Substitutions in a nanobody against an EexN family lipoprotein

Target, an EexN family lipoprotein from Flavobacteriales: MKFKLFSIFALAIFATSSCSDPDAWDDEKKQVLIDKCDTEIYDCDCYVKTTVEAFPKAQDYNKTLENESANADAVEAYYQKLDGCMTE

Starting nanobody: QVQLVESGGGLVQPGGSLRLSCVDSRSFGRAYIRNWYRQAPGKERELVAALTTLGRTKYADSVKGRFTISRDNAKNTVYLQMRDLKPEDTAVYYCNLTLVAFPYDYPWGQGTQVTVSS

Computed backbone of the complex, before any changes:
Amino acid sequence: MKFKLFSIFALAIFATSSCSDPDAWDDEKKQVLIDKCDTEIYDCDCYVKTTVEAFPKAQDYNKTLENESANADAVEAYYQKLDGCMTE
Amino acid sequence: QVQLVESGGGLVQPGGSLRLSCVDSRSFGRAYIRNWYRQAPGKERELVAALTTLGRTKYADSVKGRFTISRDNAKNTVYLQMRDLKPEDTAVYYCNLTLVAFPYDYPWGQGTQVTVSS
């Protein structure tokens, strides 16, 4: 999946030299999480919050899940946190 | 790429039983959530049952009390035990990891046909 970095462009308008982290969770990256969320299983606000808390940088989310076999313990811990987001 | 293979479908009379299997032929780990879906001709695919890493389950209202989802982590297999089958259960059944991590990156398999007819 290709991330669009154009949302970072708006942050540059405020002229801060360190405000842009291309792996920060911006609205566009959070919308990708919402689009992946199965609303029949999860509360998707809970899913987004839990994901951002588990992986404060979006880069770490992608790296961990790209190599699930190499990161099995971290992946399992994340999925266990998501169990708390399951709707009735 | 992960490949999930569904099996166990067939032709059965109303009131009958079937057990569907969903096998991950690669060792992908027991942490993954594996759900059952079904699609009847001309209808949208719908969730039938979900099973989470900690063993929580969710069922469609139309199958509660008749279907049971379970797993055997040693075999990397998730089951759907279907009892008291009805003609409206006729569909192609799919399993998928439409978990929040990979809902659109996991291709759907061919599924397994369940036909309930007298």

The site combines helical target residues, including Y47, E76, Y79 and D83, with loop residues such as Y42, E68 and M86. Numbering is sequential along each chain, not an antibody scheme. All structures here are computed, so every effect on binding is a prediction rather than a measurement. Each mutant is made from the incumbent, the best design so far, and compared with it. Substituted positions are the binder's, and the residues they contact are the target's.

Problem. V100 in CDR3 grazes K36, Y47 and Y61. True or false: V to P at position 100 is predicted to outperform the starting design.

Solution. True, and the mutant becomes the incumbent. The binder repositions, with proline against Y42 and Y79 and its backbone hydrogen-bonded to Y47. The rigid ring may shape the loop to fit these tyrosines.

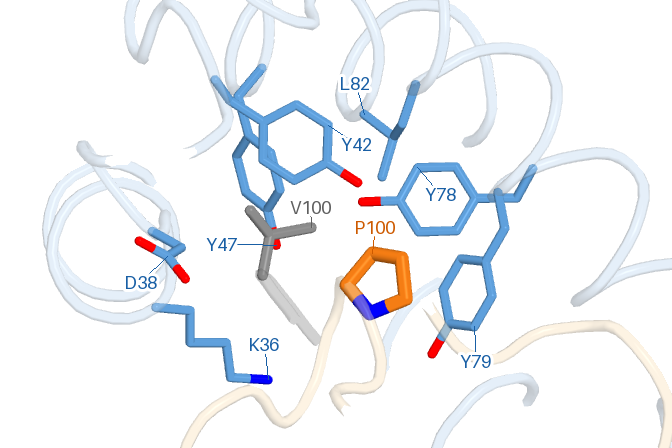
V to P at position 100, old side chain gray and new orange, with target Y42, Y47 and Y79 in blue. In every panel, a dashed line is a polar contact in that particular model; only those that persist from model to model count as bonds in the text.

Problem. T57 in CDR2 brushes M86. Is T to G at position 57 predicted to give the better binder?

Solution. No, predicted worse. Glycine makes no lasting contact, and binder R56 stops packing against target D83. Threonine may steady this stretch.

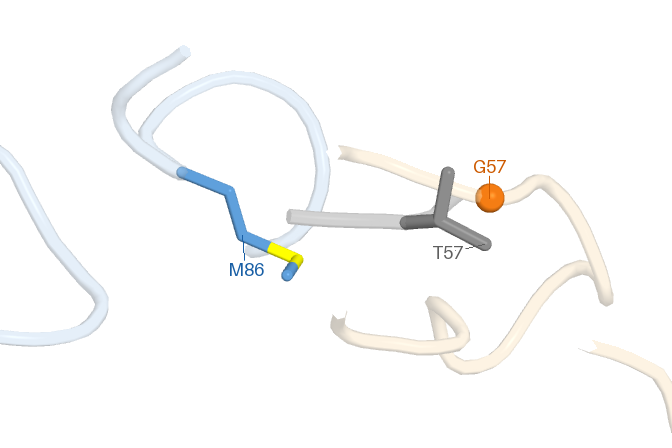
T to G at position 57, with target M86.

Problem. R30 in CDR1, originally salt-bridged to E76, now only skims it. Does R to S at position 30 weaken predicted binding?

Solution. No, it strengthens it, and serine is kept. It has no persistent target contact, so the contacts leave the gain unexplained.

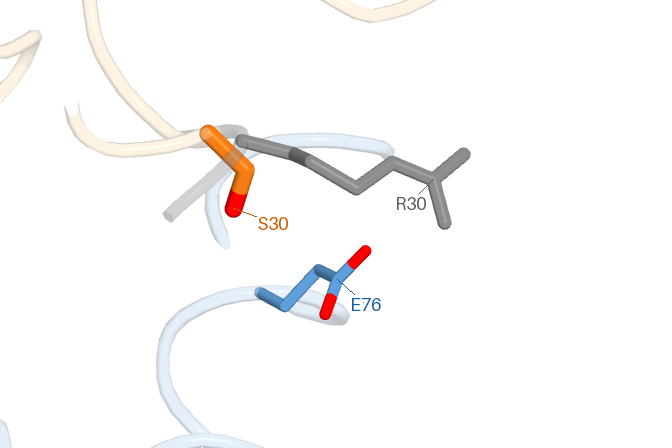
R to S at position 30, with target E76.

Problem. P100 holds the three tyrosines, and A101 rests on Y79. Will P to M at position 100 with A to E at position 101 strengthen modeled engagement?

Solution. No, it is far weaker. No reliable binding arrangement emerges, and neither substitution can be blamed individually.

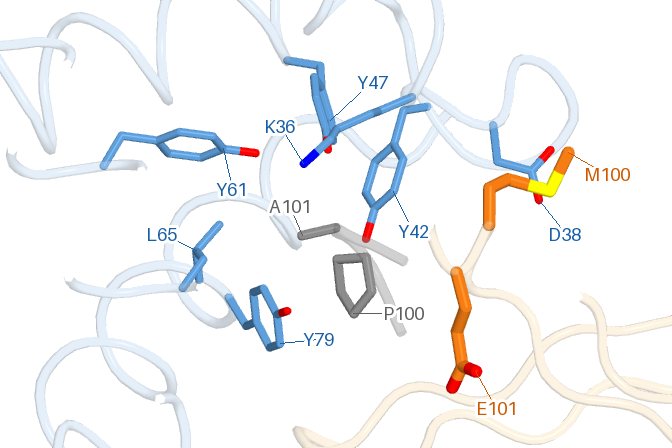
P to M at position 100 and A to E at position 101, overlaid on the earlier pose, with target Y42, Y47 and Y79.

Problem. L99 in CDR3 lightly touches E68 and Y79. True or false: L to D at position 99 is expected to beat the incumbent.

Solution. False, the two tie, and leucine stays. Aspartate packs against and hydrogen-bonds to Y79, but repulsion from nearby E68 may cancel the benefit.

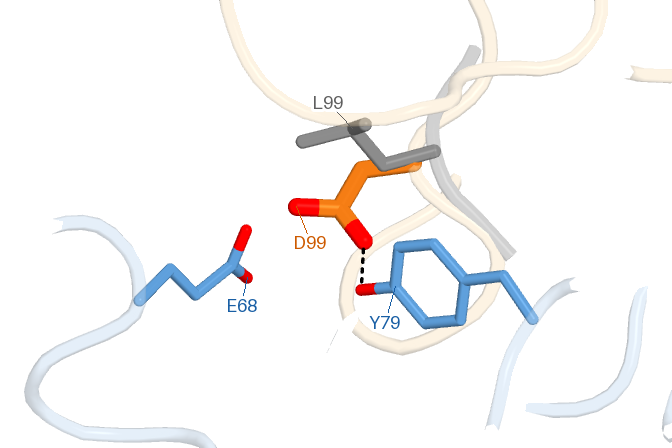
L to D at position 99, with target E68 and Y79.

Problem. A31 in CDR1 rests on Y79, while T52 in CDR2 hydrogen-bonds to D83 and packs against D83 and M86. Is A to L at position 31 with T to S at position 52 predicted to bind better?

Solution. Yes, and both are carried forward. Leucine spans E76 and Y79, while serine preserves the D83 bond. Broader packing may help, though the credit cannot be divided.

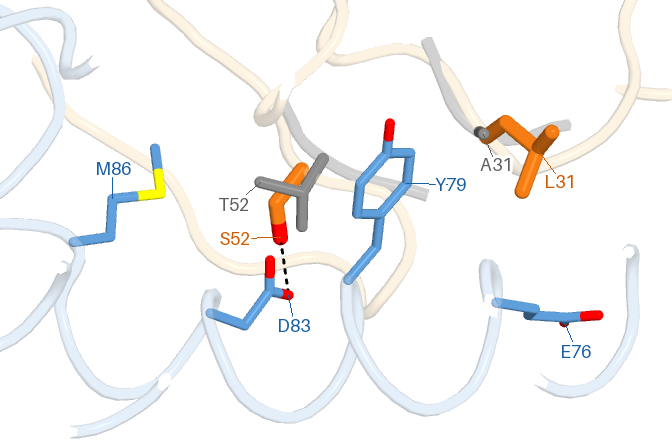
A to L at position 31 and T to S at position 52, with target E76, Y79, D83 and M86.

Problem. P100 lies against Y42 and Y79, its backbone bonded to Y47. Does P to I at position 100 weaken computed binding?

Solution. Yes, greatly. Isoleucine keeps the backbone bond and meets C37, Y42 and Y47, but the binder shifts, separating its L31 from target Y79 and its I33 from target Y42. Hydrophobicity alone apparently cannot replace proline's shape.

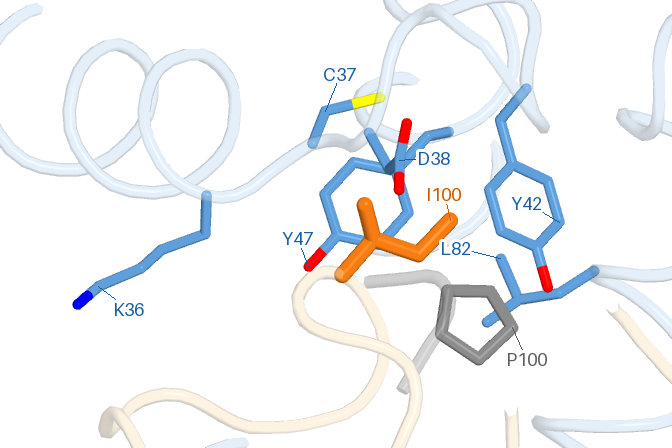
P to I at position 100, the old binder overlaid on the new pose, with target C37, Y42 and Y47.

Problem. In CDR2, A50 grazes I41 and M86, while R56 packs against D83 and M86 and bonds to the M86 backbone. Will A to M at position 50 with R to Y at position 56 tighten predicted binding?

Solution. No, it loosens greatly. Methionine reaches M86 and tyrosine meets D83, but arginine's hydrogen bond disappears, and binder I33 and P100 leave target Y42. Either substitution could be responsible.

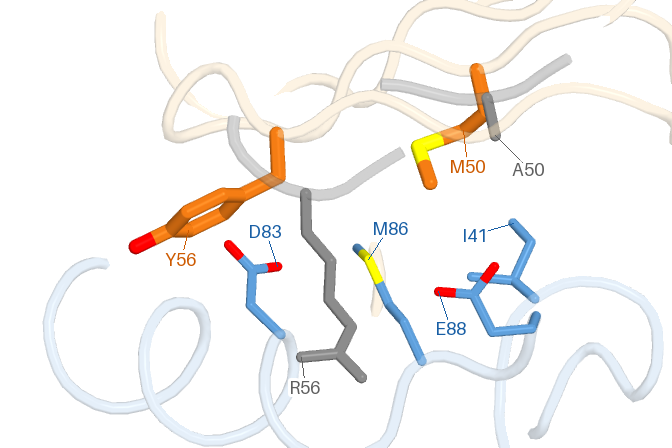
A to M at position 50 and R to Y at position 56, with target I41, D83 and M86.

Problem. F102 in CDR3 lies against L65 and E68. True or false: F to H at position 102 would outperform the incumbent in the model.

Solution. False, they are level, and phenylalanine remains. Histidine hydrogen-bonds to E68, plausibly an even trade for nonpolar contact.

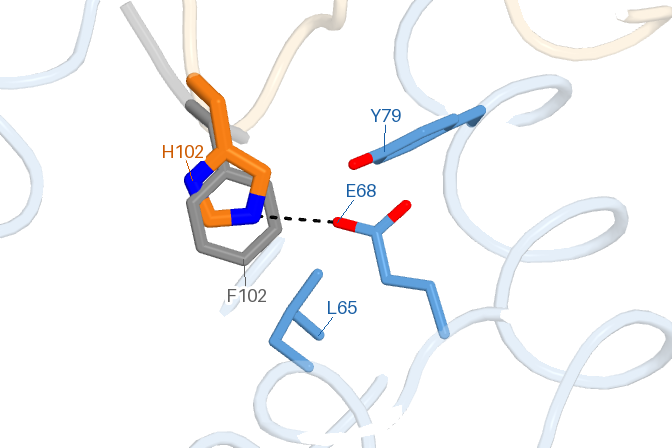
F to H at position 102, with target L65 and E68.

Problem. S52 hydrogen-bonds to D83. Is S to H at position 52 predicted to make a better binder?

Solution. No, predicted far worse. Histidine presses against D83 and M86 without the bond that serine and threonine both make. A small hydroxyl side chain seems to fit this acid better.

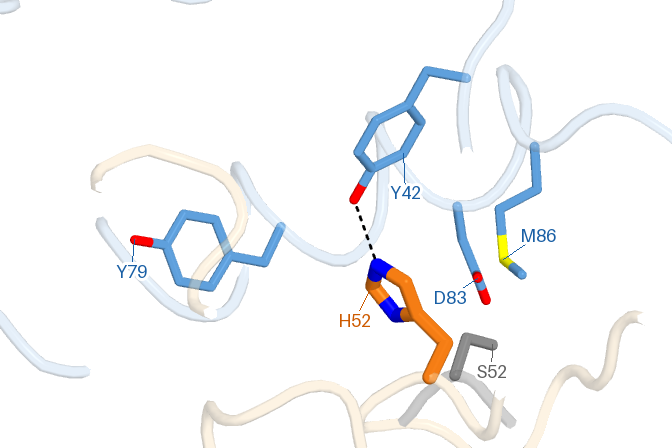
S to H at position 52, with target D83 and M86.

Problem. T98 in CDR3 has no stable target contact, while P100 sits among the tyrosines. Does T to R at position 98 with P to I at position 100 weaken expected binding?

Solution. Yes, severely. Arginine brushes K36, isoleucine meets Y42, Y47 and L82, and the shifted binder loses its L31 and I33 packing. This resembles isoleucine alone, so arginine's share is unclear.

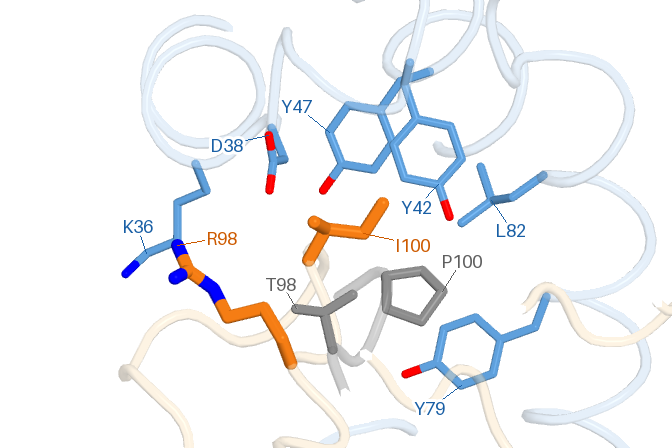
T to R at position 98 and P to I at position 100, with target K36, Y42, Y47 and L82.

Problem. L99 still skims E68 and Y79. With binder L31 and S52 now present, will L to D at position 99 strengthen modeled engagement?

Solution. No, it is far weaker. Aspartate again bonds to Y79 and sits near E68. Such similar contacts do not explain the departure from the earlier tie, though the changed background may matter.

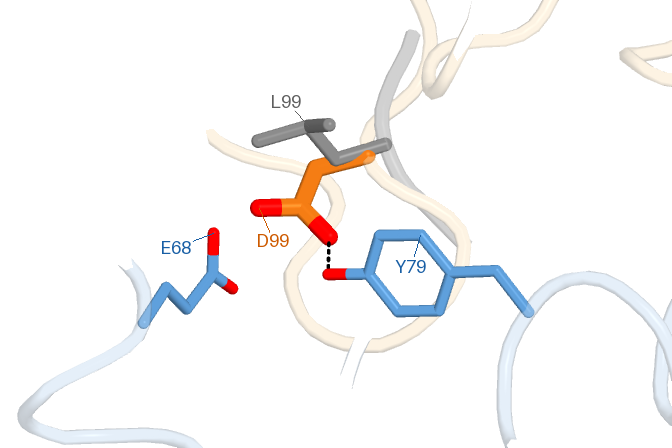
L to D at position 99, with target E68 and Y79.

Problem. L54 in CDR2 leans on Q80 and D83. True or false: L to G at position 54 is predicted to outdo the incumbent.

Solution. True, and this mutant takes over. Glycine's backbone hydrogen-bonds to D83, while binder L31 gains target V75 and binder T53 gains target Y79. Shedding the side chain may let the loop settle against the helix.

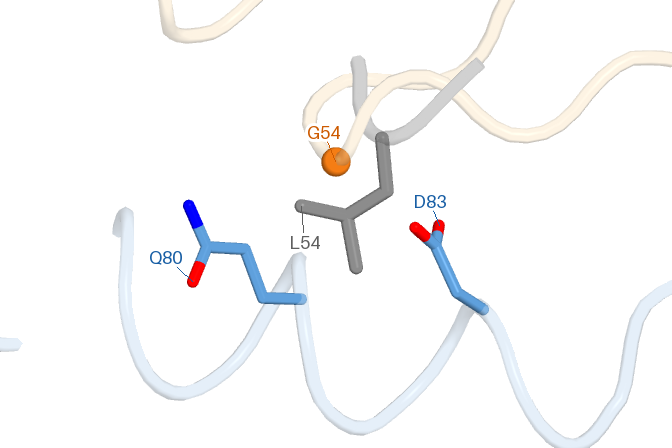
L to G at position 54, with target Q80 and D83.

Problem. P100 retains its tyrosine contacts. With binder G54 in place, is P to I at position 100 predicted to bind better?

Solution. No, predicted much worse. The binder moves and isoleucine merely grazes K36 and Y61, again suggesting that proline sets the pose.

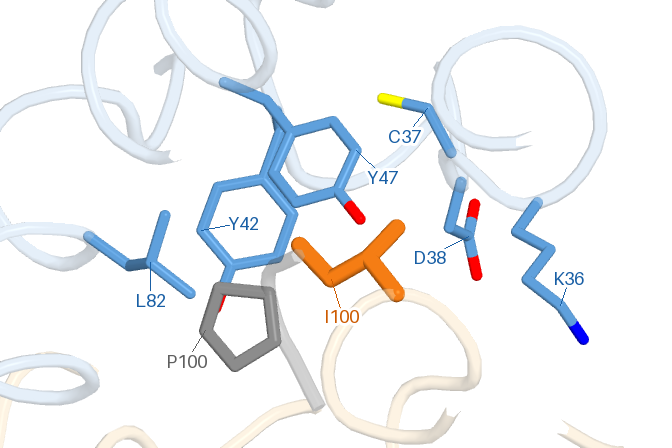
P to I at position 100, the old binder overlaid on the new pose, with target K36, Y42 and Y47.

Problem. T98 still lacks a steady partner. Does T to R at position 98 alone weaken predicted binding?

Solution. Yes, sharply. Arginine hardly reaches D38, and binder L31 loses target V75, E76 and Y79. The long side chain may disturb how the loops sit.

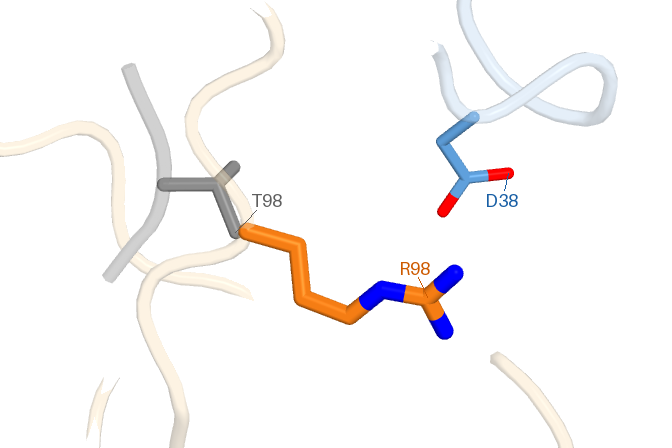
T to R at position 98, the old binder overlaid on the new pose, with target D38.

Problem. R56 bonds to the D83 backbone and packs against D83 and M86, while P100 contacts the tyrosines. Will R to K at position 56 with P to I at position 100 strengthen computed binding?

Solution. No, it falls steeply. Lysine keeps the bond and the M86 contact, but the binder shifts and isoleucine rests on K36. Losing proline could suffice, leaving lysine's effect unknown.

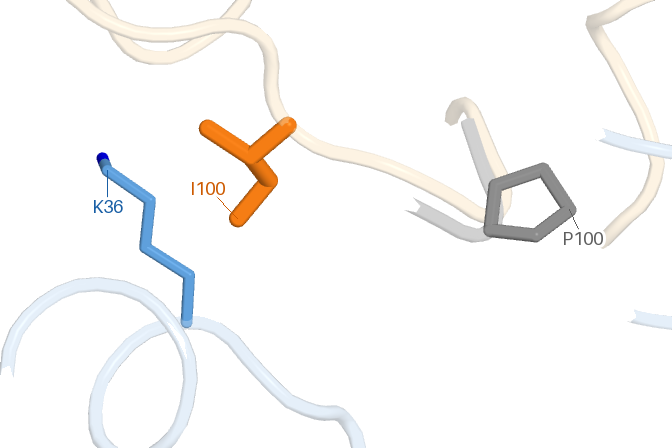
P to I at position 100, the old binder overlaid on the new pose, with target K36.

Problem. F102 still covers L65 and E68. True or false: F to H at position 102 is predicted to surpass the G54 incumbent.

Solution. False, they tie, so phenylalanine stays. Histidine packs against both and hydrogen-bonds to E68 and the L65 backbone, while binder I33 loses target Y42. Either ring seems acceptable.

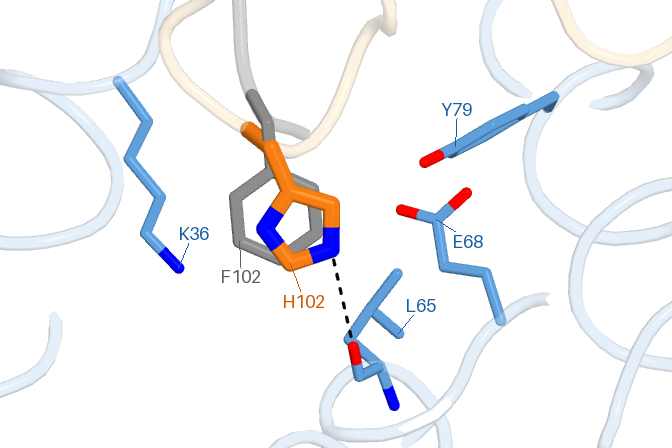
F to H at position 102, with target L65 and E68.

The best design carries S30, L31, S52, G54 and P100. It is predicted to bind far better than the start, with a confidently modeled interface.

Final nanobody: QVQLVESGGGLVQPGGSLRLSCVDSRSFGSLYIRNWYRQAPGKERELVAALSTGGRTKYADSVKGRFTISRDNAKNTVYLQMRDLKPEDTAVYYCNLTLPAFPYDYPWGQGTQVTVSS

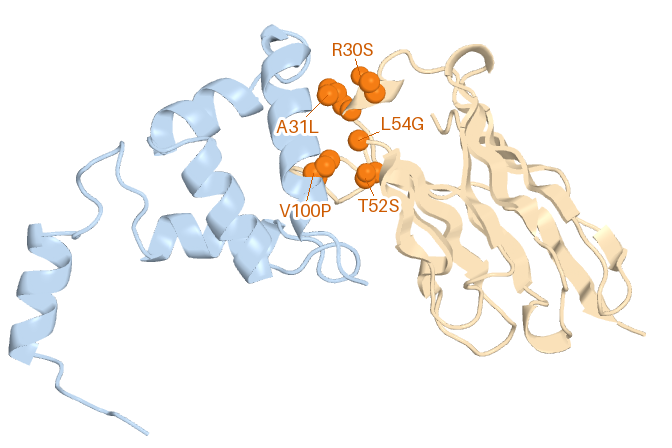
The final complex, target pale blue and binder pale orange, with side chains changed from the start as orange spheres.

The predictions favor a binder that covers target Y42 and Y79 and surrounds target D83 with hydrogen bonds. For the tyrosines, they favor binder P100, whose backbone also bonds to target Y47, supported by the nonpolar L31, I33 and A101. Around target D83, they favor a small hydroxyl side chain at binder position 52, glycine at 54 and a retained R56. Binder K58 adds bonds to target E40 and T87, T57 is preferred to glycine, and position 102 accepts phenylalanine or histidine.

The predictions argue against isoleucine at binder position 100, histidine at 52 and arginine at 98. Aspartate at 99, beside target E68, is neutral at best. Despite the site's many acids, added positive charge brings no assured gain, and at binder position 30 serine is favored over arginine.